The surface this binder covers on the SAV-6107-like HEPN domain-containing protein from Corynebacterium is mostly helical and highly charged, with tyrosines and aliphatic side chains set among arginines and acidic residues. The binder is a 66-residue miniprotein with two helices.

Target sequence: MSNVISATTRFNRVGGRRAEYLRRATVLLAEARARQSEGIYDAAVEEGYRAALRTAGALVADSPVSRKRRLPTSAWDQLALLDADGARWAARMSRYSRLRDRAMYAGGCPDADRVGAFLNEVGRFIDAAERREGVLPSAA

Starting binder sequence: MTRAERERARFERALARMDAEVEAMREEEARAGGRRAREIKRRIRRLIDYQFEVEMRYHRREAARE

Modelled complex:
């Protein structure tokens, strides 16, 4: 039983890479929400997309998909290879690629309501990723 | 410090440098207008996408080490 506590502590330090990257995704989402509250919607979308990419990367990296000889270049195509839940999230996130593209058009001001919906969806994506078996219990 | 720990440290520093570069470009974008701002937005997007590639490359190396 003492080895379990030691393994948990060491696992958090060395093997908790998925949880660490998801915490970083949370930081990026918080930055996106700060930009949103400032009305800087194009930056909010880019930071939110960045958080979503980090989340997808963490899931793929912790899976057999990362060991494939050939991987699609798209993060969403990689995520879709994970399982049914991965494919569902990939479809949701890829629909927001249009929002990201509009941030680059002349005007560069995405619709505030769409930005809000996107950031909320990214939050749900991070939460879903944290609930998968790769998230360590809080044993502090 | 092990080779794996040294490689992780280099990876973390690279991520931090790219994060800082994105922030610097955002500040430049905020001061620019029109065409220049759009060009900077494209640079930011390319760096974010490249950062993802760097992350996945590192993760693949780590998975192979196991």
């Amino acid at each position: 039983m003492s080895n379990v506590i030691s393994a948990t502590t060491r696992f958090n330090r060395v093997g908790g890479r998925r949880a660490e990257y998801l915490r970083r995704a949370t930081v990026l989402l918080a930055e996106a929400r700060a930009r949103q509250s400032e009305g800087i919607y194009d930056a909010a979308v880019e930071e939110g997309y960045r958080a979503a990419l980090r989340t997808a990367g963490a899931l793929v990296a912790d899976s057999p998909v990362s060991r494939k000889r050939r991987l699609p270049t798209s993060a969403w195509d990689q995520l879709a290879l994970l399982d049914a839940d991965g494919a569902r999230w990939a479809a949701r996130m890829s629909r927001y690629s249009r929002l990201r593209d509009r941030a680059m058009y002349a005007g560069g001001c995405p619709d505030a309501d769409r930005v809000g919906a996107f950031l909320n969806e990214v939050g749900r994506f991070i939460d879903a990723a944290e609930r998968r078996e790769g998230v360590l219990p809080s044993a502090a | 410090m092990t080779r794996a720990e040294r490689e992780r440290a280099r990876f973390e520093r690279a991520l931090a440098r790219m994060d800082a570069e994105v922030e610097a470009m955002r500040e430049e974008e905020a001061r620019a207008g029109g065409r220049r701002a759009r060009e900077i937005k494209r640079r930011i997007r390319r760096l974010i996408d490249y950062q993802f590639e760097v992350e996945m490359r590192y993760h693949r190396r780590e998975a192979a080490r196991e």

Nothing here was measured: every structure and every effect on binding is a computational prediction. Each variant is built on, and compared with, the reference, which is the best design so far and initially the starting binder.

With leucine in place of Phe11, on the binder's first helix, the variant is expected to be a weaker binder. The phenylalanine rests against the target's Tyr21, which leucine hardly reaches. In this pose the larger aromatic side chain seems useful, and new contacts elsewhere, with target Ala43 and Tyr105, do not compensate. Phe11 stays.

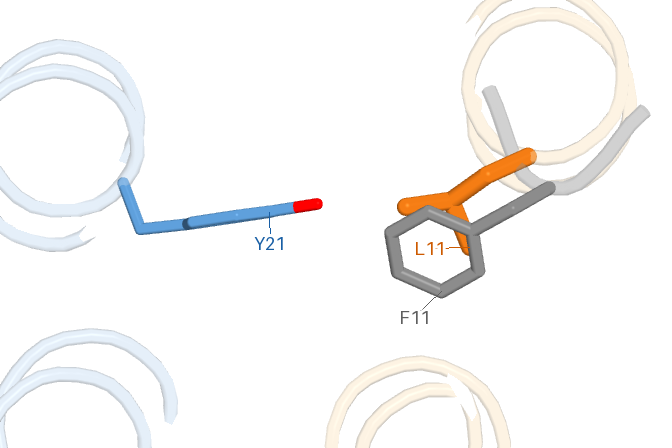
Leucine (orange) in place of Phe11 (gray), with the target's Tyr21 in blue. Each close-up shows one of several predicted models, with close polar atoms joined by dashes; some don't hold up in repeat predictions, and the text doesn't count them.

Tryptophan in place of Phe11 and histidine in place of Arg26, both on the first helix, have a strongly negative predicted effect. The binder can no longer be placed reliably on the target. Tryptophan may be too bulky beside target Tyr21, and the shorter, mostly neutral histidine is unlikely to keep arginine's salt bridge to target Glu47, but their effects cannot be separated. Neither is kept.

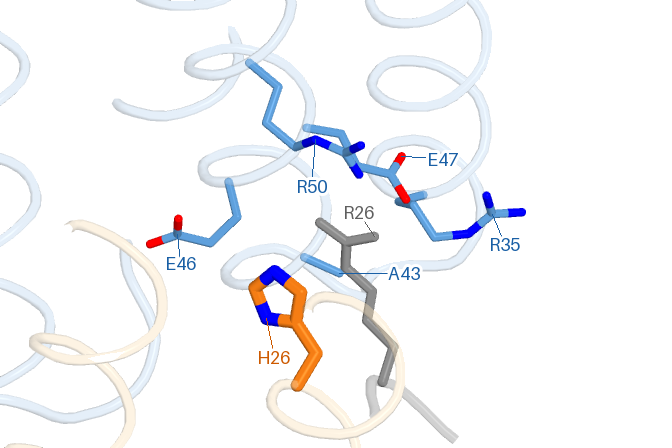
Histidine in place of Arg26, with target Ala43, Glu46, Glu47 and Arg50.

A variant with glutamate in place of Arg8 and phenylalanine in place of Ala63, one on each helix, is expected to be a weaker binder. Glu8 turns a like-charge encounter with target Arg17 into a salt bridge, and Phe63 lies against target Arg67 as alanine did. Elsewhere, however, contacts with target Glu46, Arg100 and Met104 are lost, which may outweigh the local gain. The reference stands.

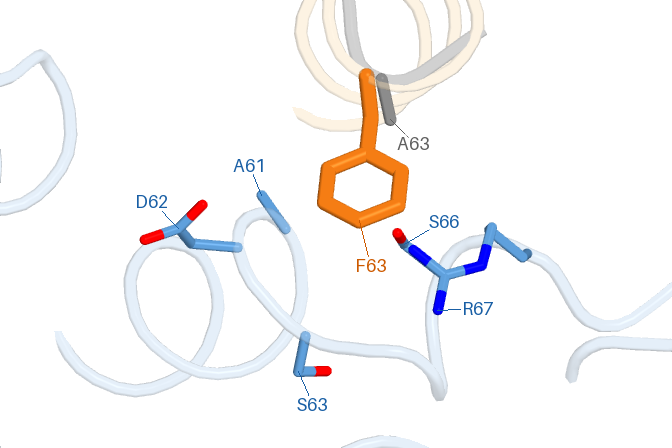
Phenylalanine in place of Ala63, with target Ala61, Ser66 and Arg67.

For methionine in place of Arg38, on the second helix, the predicted effect is neutral. Arginine only grazes target Met104 and Ala106, whereas methionine settles against Met104. This nonpolar pairing apparently adds little and is not carried forward.

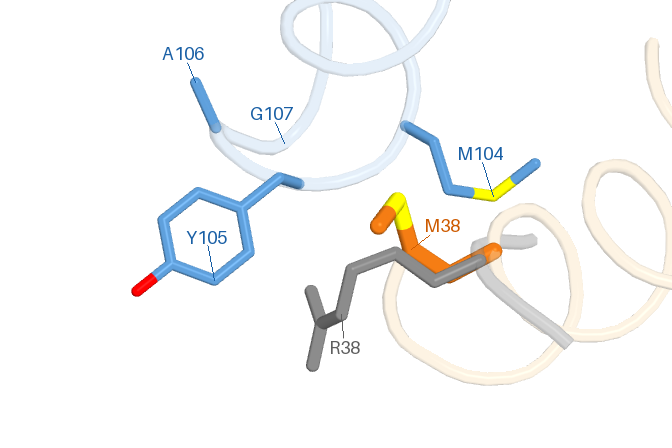
Methionine in place of Arg38, with target Met104, Tyr105 and Ala106.

Glutamate in place of Asp49, on the second helix, is expected to make a much stronger binder. Aspartate forms a salt bridge with target Arg100. Glutamate, with the same charge and an extra methylene, instead lies against target Tyr49 and hydrogen bonds to it. The pose shifts as well: binder Phe52 gains contact with target Tyr21 and Arg54, and binder Arg8 escapes the like charge of target Arg17, while binder Phe11 and Glu12 lose their partners. The longer reach probably allows a better seating of the whole binder. This variant becomes the reference.

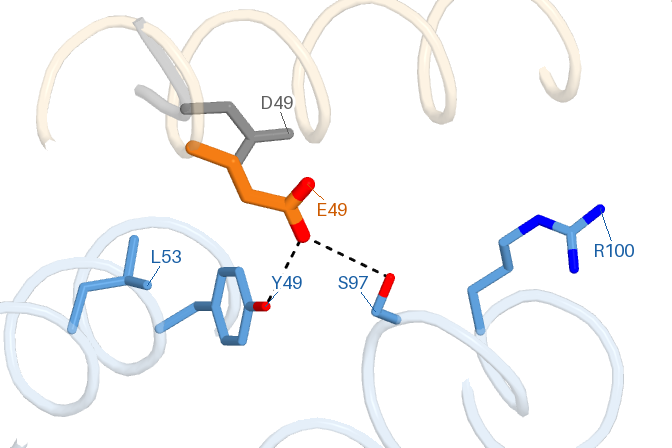
Glutamate in place of Asp49, with target Tyr49, Leu53, Ser97 and Arg100.

The predicted effect of leucine in place of Val22 and lysine in place of Glu29, both on the first helix, is positive. Glu29 sits near the similarly charged target Asp42, whereas lysine forms salt bridges with target Asp42 and Glu46. Leucine, like valine, only brushes the target near Arg50. The pose shifts again, pairing binder Arg8 with target Glu20 and binder Arg26 with target Glu47. Charge matching is a plausible explanation, although neither mutation is tested alone. Both enter the reference.

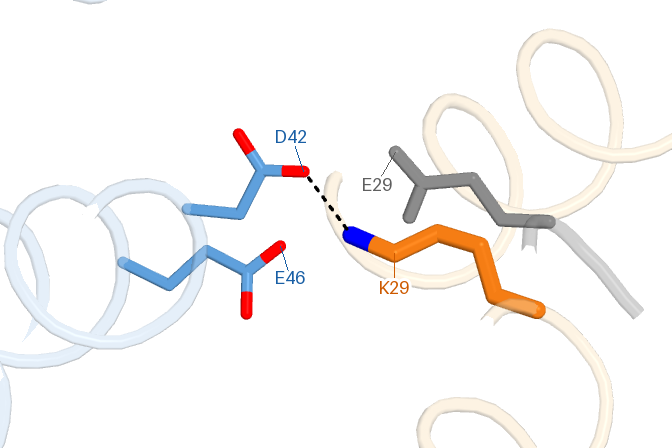
Lysine in place of Glu29, with target Asp42 and Glu46.

Valine in place of His59 and glutamate in place of Ala63, late in the second helix, are expected to give a much weaker binder. Histidine contacts target Arg17, Glu20 and Tyr21; valine retains only Arg17, which Glu63 also meets. The binder moves and loses salt bridges to target Glu20 and Asp42. A small branched side chain may be a poor substitute for the ring, though Glu63 could also contribute. Both are discarded.

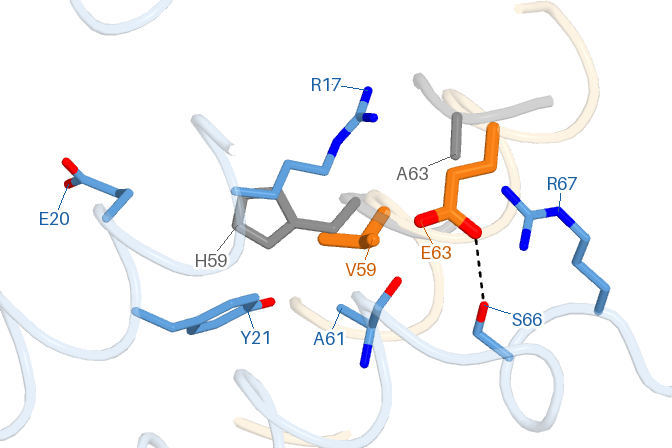
Valine in place of His59 and glutamate in place of Ala63, with target Arg17, Glu20, Tyr21 and Arg67.

With tyrosine in place of Leu15 on the first helix and glutamine in place of Met56 on the second, the predicted effect is positive. Leu15 has no lasting partner, but tyrosine leans on target Arg24 and hydrogen bonds to target Arg54. Glutamine exchanges methionine's glancing contacts for a hydrogen bond to target Gln78. Polar groups plausibly suit these surroundings better than purely nonpolar ones. The pair is carried forward.

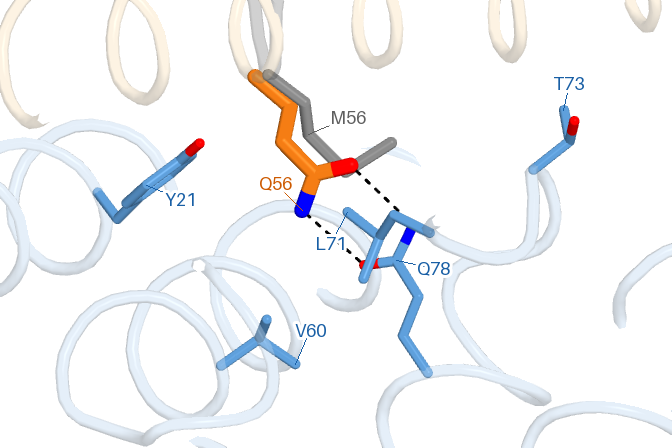
Glutamine in place of Met56, with target Tyr21, Thr73 and Gln78.

Valine in place of Arg38 and serine in place of Arg45, both on the second helix, leave predicted binding about the same. Neither arginine holds a steady contact in the current pose, so there seems little to lose. Valine meets target Tyr105, and serine skims target Arg100, Asp101 and Met104. Neither is adopted.

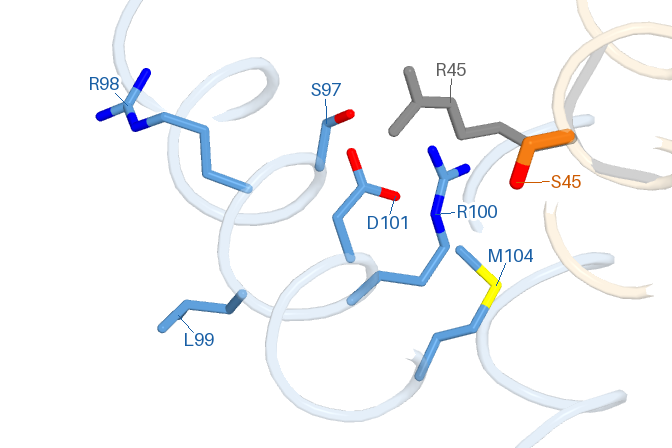
Serine in place of Arg45, with target Arg100, Asp101 and Met104.

Tryptophan in place of Phe52, midway along the second helix, has a neutral predicted effect. Phenylalanine nestles among target Leu53, Arg54, Gly57 and Ala75. Tryptophan keeps all but Gly57 and adds a hydrogen bond to the backbone of Leu53. The site appears to accept either aromatic side chain, and Phe52 stays.

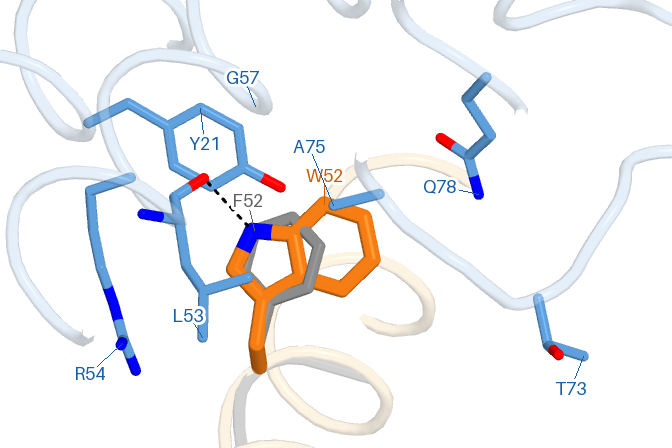
Tryptophan in place of Phe52, with target Leu53, Arg54, Gly57 and Ala75.

A variant carrying lysine in place of Ile48 and valine in place of Glu55, both on the second helix, is expected to be a far weaker binder. No dependable bound arrangement emerges. In the reference, Ile48 fits against target Glu46, Tyr49 and Arg50, while Glu55 touches target Tyr21 and forms salt bridges with target Arg24 and Arg54. Lysine would bring positive charge near Arg50, and valine cannot form salt bridges. Either could account for the loss, and both are rejected.

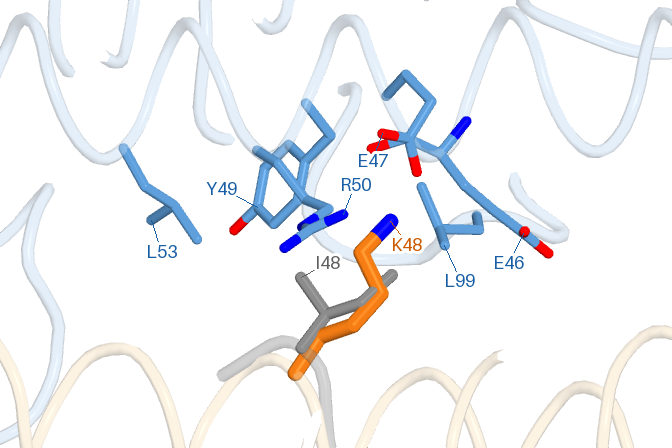
Lysine in place of Ile48, laid onto the earlier design's pose, with target Glu46, Tyr49 and Arg50.

Asparagine in place of Arg45 is expected to make neither a stronger nor a weaker binder. Where arginine has no stable partner, the short amide makes faint contact with target Arg100 and Asp101. Target Glu46 trades its salt bridge with binder Lys29 for one with binder Lys41, perhaps a roughly even exchange. The reference is unchanged.

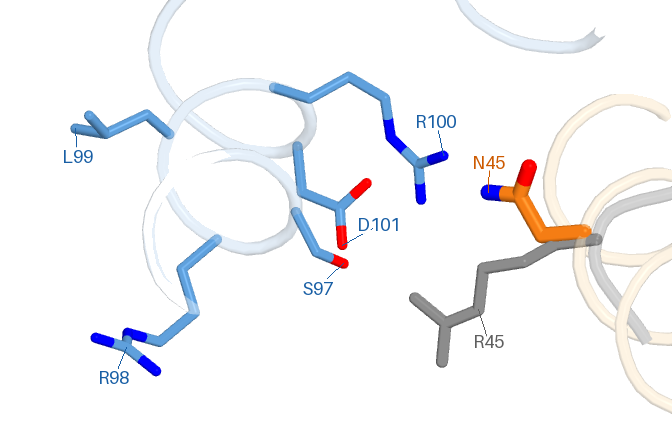
Asparagine in place of Arg45, with target Ser97, Arg100 and Asp101.

For asparagine in place of Phe11 together with lysine in place of Arg42, the predicted effect is negligible. Binder position 42, on the second helix, stays clear of the target with either residue. Phe11 now only skirts target Glu20 and Arg24, and asparagine just reaches Arg24. The ring that seemed useful in the starting pose has since left target Tyr21, which probably makes it dispensable. Neither mutation is retained.

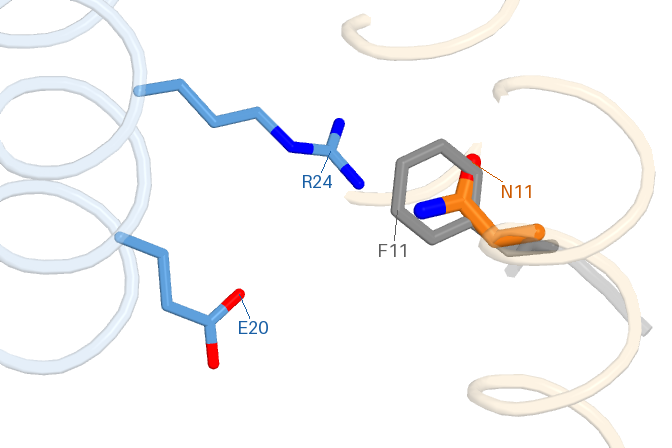
Asparagine in place of Phe11, with target Glu20 and Arg24.

Glutamine in place of Glu53, on the second helix, makes little difference to predicted binding. The two side chains have similar shapes and both rest on target Thr73, suggesting that this contact needs no charge. Glu53 remains.

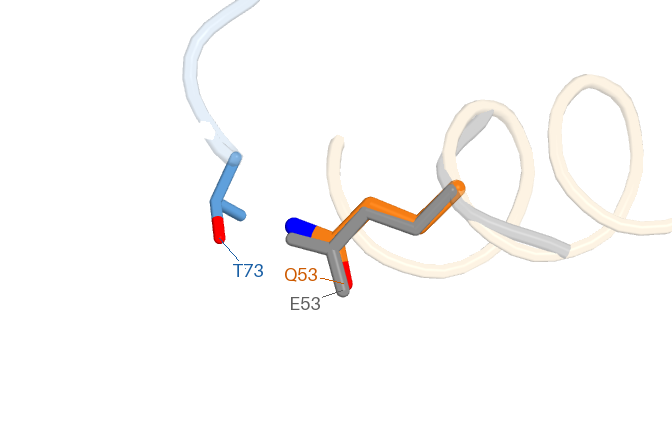
Glutamine in place of Glu53, with target Thr73.

With tyrosine in place of His59 and glutamine in place of Arg65, the variant is expected to bind about as well as the reference. Tyrosine preserves histidine's contacts with target Arg17, Glu20 and Tyr21 and adds a hydrogen bond to Glu20. Binder position 65, at the end of the second helix, is unengaged either way. Alongside the valine variant, this suggests that a ring suits position 59. The pair is not kept.

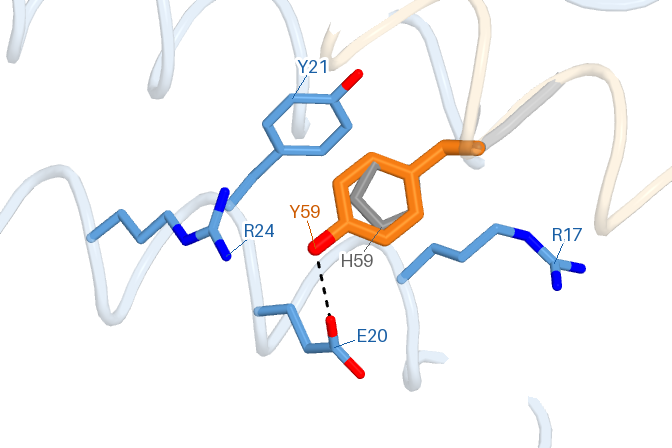
Tyrosine in place of His59, with target Arg17, Glu20 and Tyr21.

The predicted effect of valine in place of Arg45 is neutral. Valine replaces an unengaged arginine and comes just within reach of target Arg100. Since charged, polar and nonpolar residues fare alike here, the position seems peripheral in this pose. Arg45 stays.

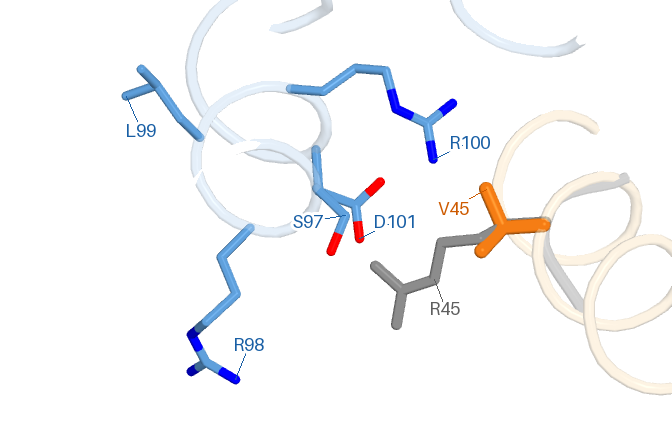
Valine in place of Arg45, with target Ser97, Arg100 and Asp101.

Proline in place of Arg42 leaves expected binding essentially unchanged. Neither residue engages the target consistently. Proline lacks the backbone amide hydrogen used in helical hydrogen bonds, so this tolerance is no assurance that a real helix would be unharmed. It is not adopted.

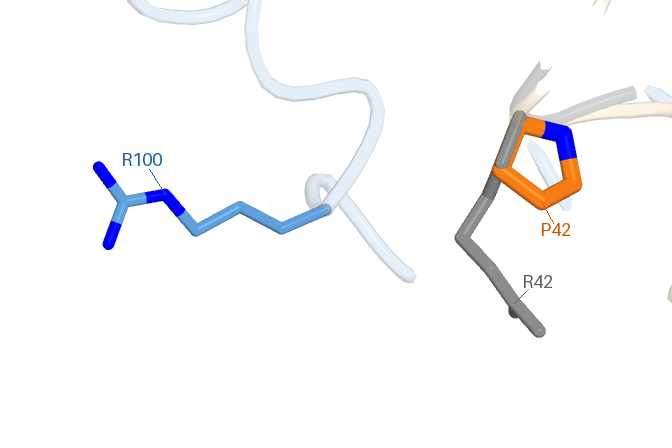
Proline in place of Arg42, with target Arg100.

Tyrosine in place of Arg8 and leucine in place of Tyr15, both on the first helix, have no clear predicted effect. Tyr8 replaces the salt bridge to target Glu20 with packing and a hydrogen bond, and removes a positive charge near target Arg24. Leu15 loses the hydrogen bond to target Arg54 and most of the contact with Arg24. The changes may offset each other, or Tyr15 may matter less than its contacts suggest. The reference holds.

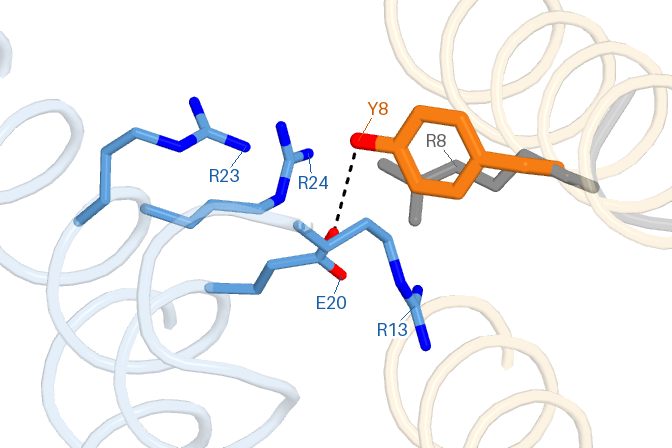
Tyrosine in place of Arg8, with target Arg13, Glu20, Arg23 and Arg24.

When tyrosine in place of Arg8 is combined with asparagine in place of Arg45, the predicted effect is neutral. Binder position 8 gives up its salt bridge to target Glu20, and the new ring lies against the target's own Phe11. Asn45 meets target Arg100, where arginine had no steady contact. That Tyr8 finds different partners in different variants suggests a loosely constrained edge of the interface. Neither mutation is kept.

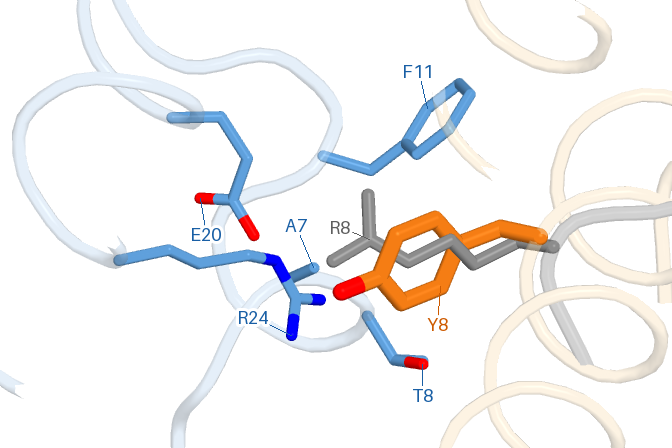
Tyrosine in place of Arg8, with target Phe11, Glu20 and Arg24.

The best design overall carries tyrosine in place of Leu15, leucine in place of Val22, lysine in place of Glu29, glutamate in place of Asp49 and glutamine in place of Met56. It is expected to be a much stronger binder than the start, and its interface is predicted with confidence.

Final binder sequence: MTRAERERARFERAYARMDAELEAMREEKARAGGRRAREIKRRIRRLIEYQFEVEQRYHRREAARE

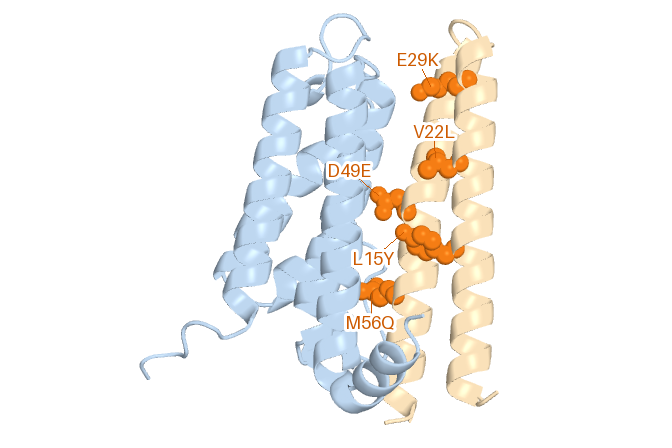
The whole final complex, with the target in pale blue, the binder in pale orange and the side chains that differ from the start as orange spheres.

Against this target, the predictions favor a binder whose second helix carries the center of the interface. The clearest preference is for glutamate over aspartate at position 49, where it reaches target Tyr49. Around it, they favor a nonpolar Ile48 beside target Tyr49 and Arg50, an aromatic residue at 52 against target Leu53 and Ala75, an acidic Glu55 facing target Arg24 and Arg54, and histidine or tyrosine at 59 beside target Tyr21. Further out, the favored combinations are lysine at 29, facing target Asp42 and Glu46, with leucine at 22, and hydrogen-bonding residues at 56 and 15, though the case for Tyr15 is weaker. Apart from positions 49 and 52, these preferences rest on paired mutations.

Binder positions 38, 42, 45, 53 and 65 tolerate the substitutions tried without predicted gain, as do 8 and 11 in the final pose. The predictions argue against lysine at 48 with valine at 55, valine at 59 with glutamate at 63, and, in the starting pose, leucine at 11, tryptophan at 11 with histidine at 26, or glutamate at 8 with phenylalanine at 63. Overall, they favor preserving the central packing and matching the charges around it.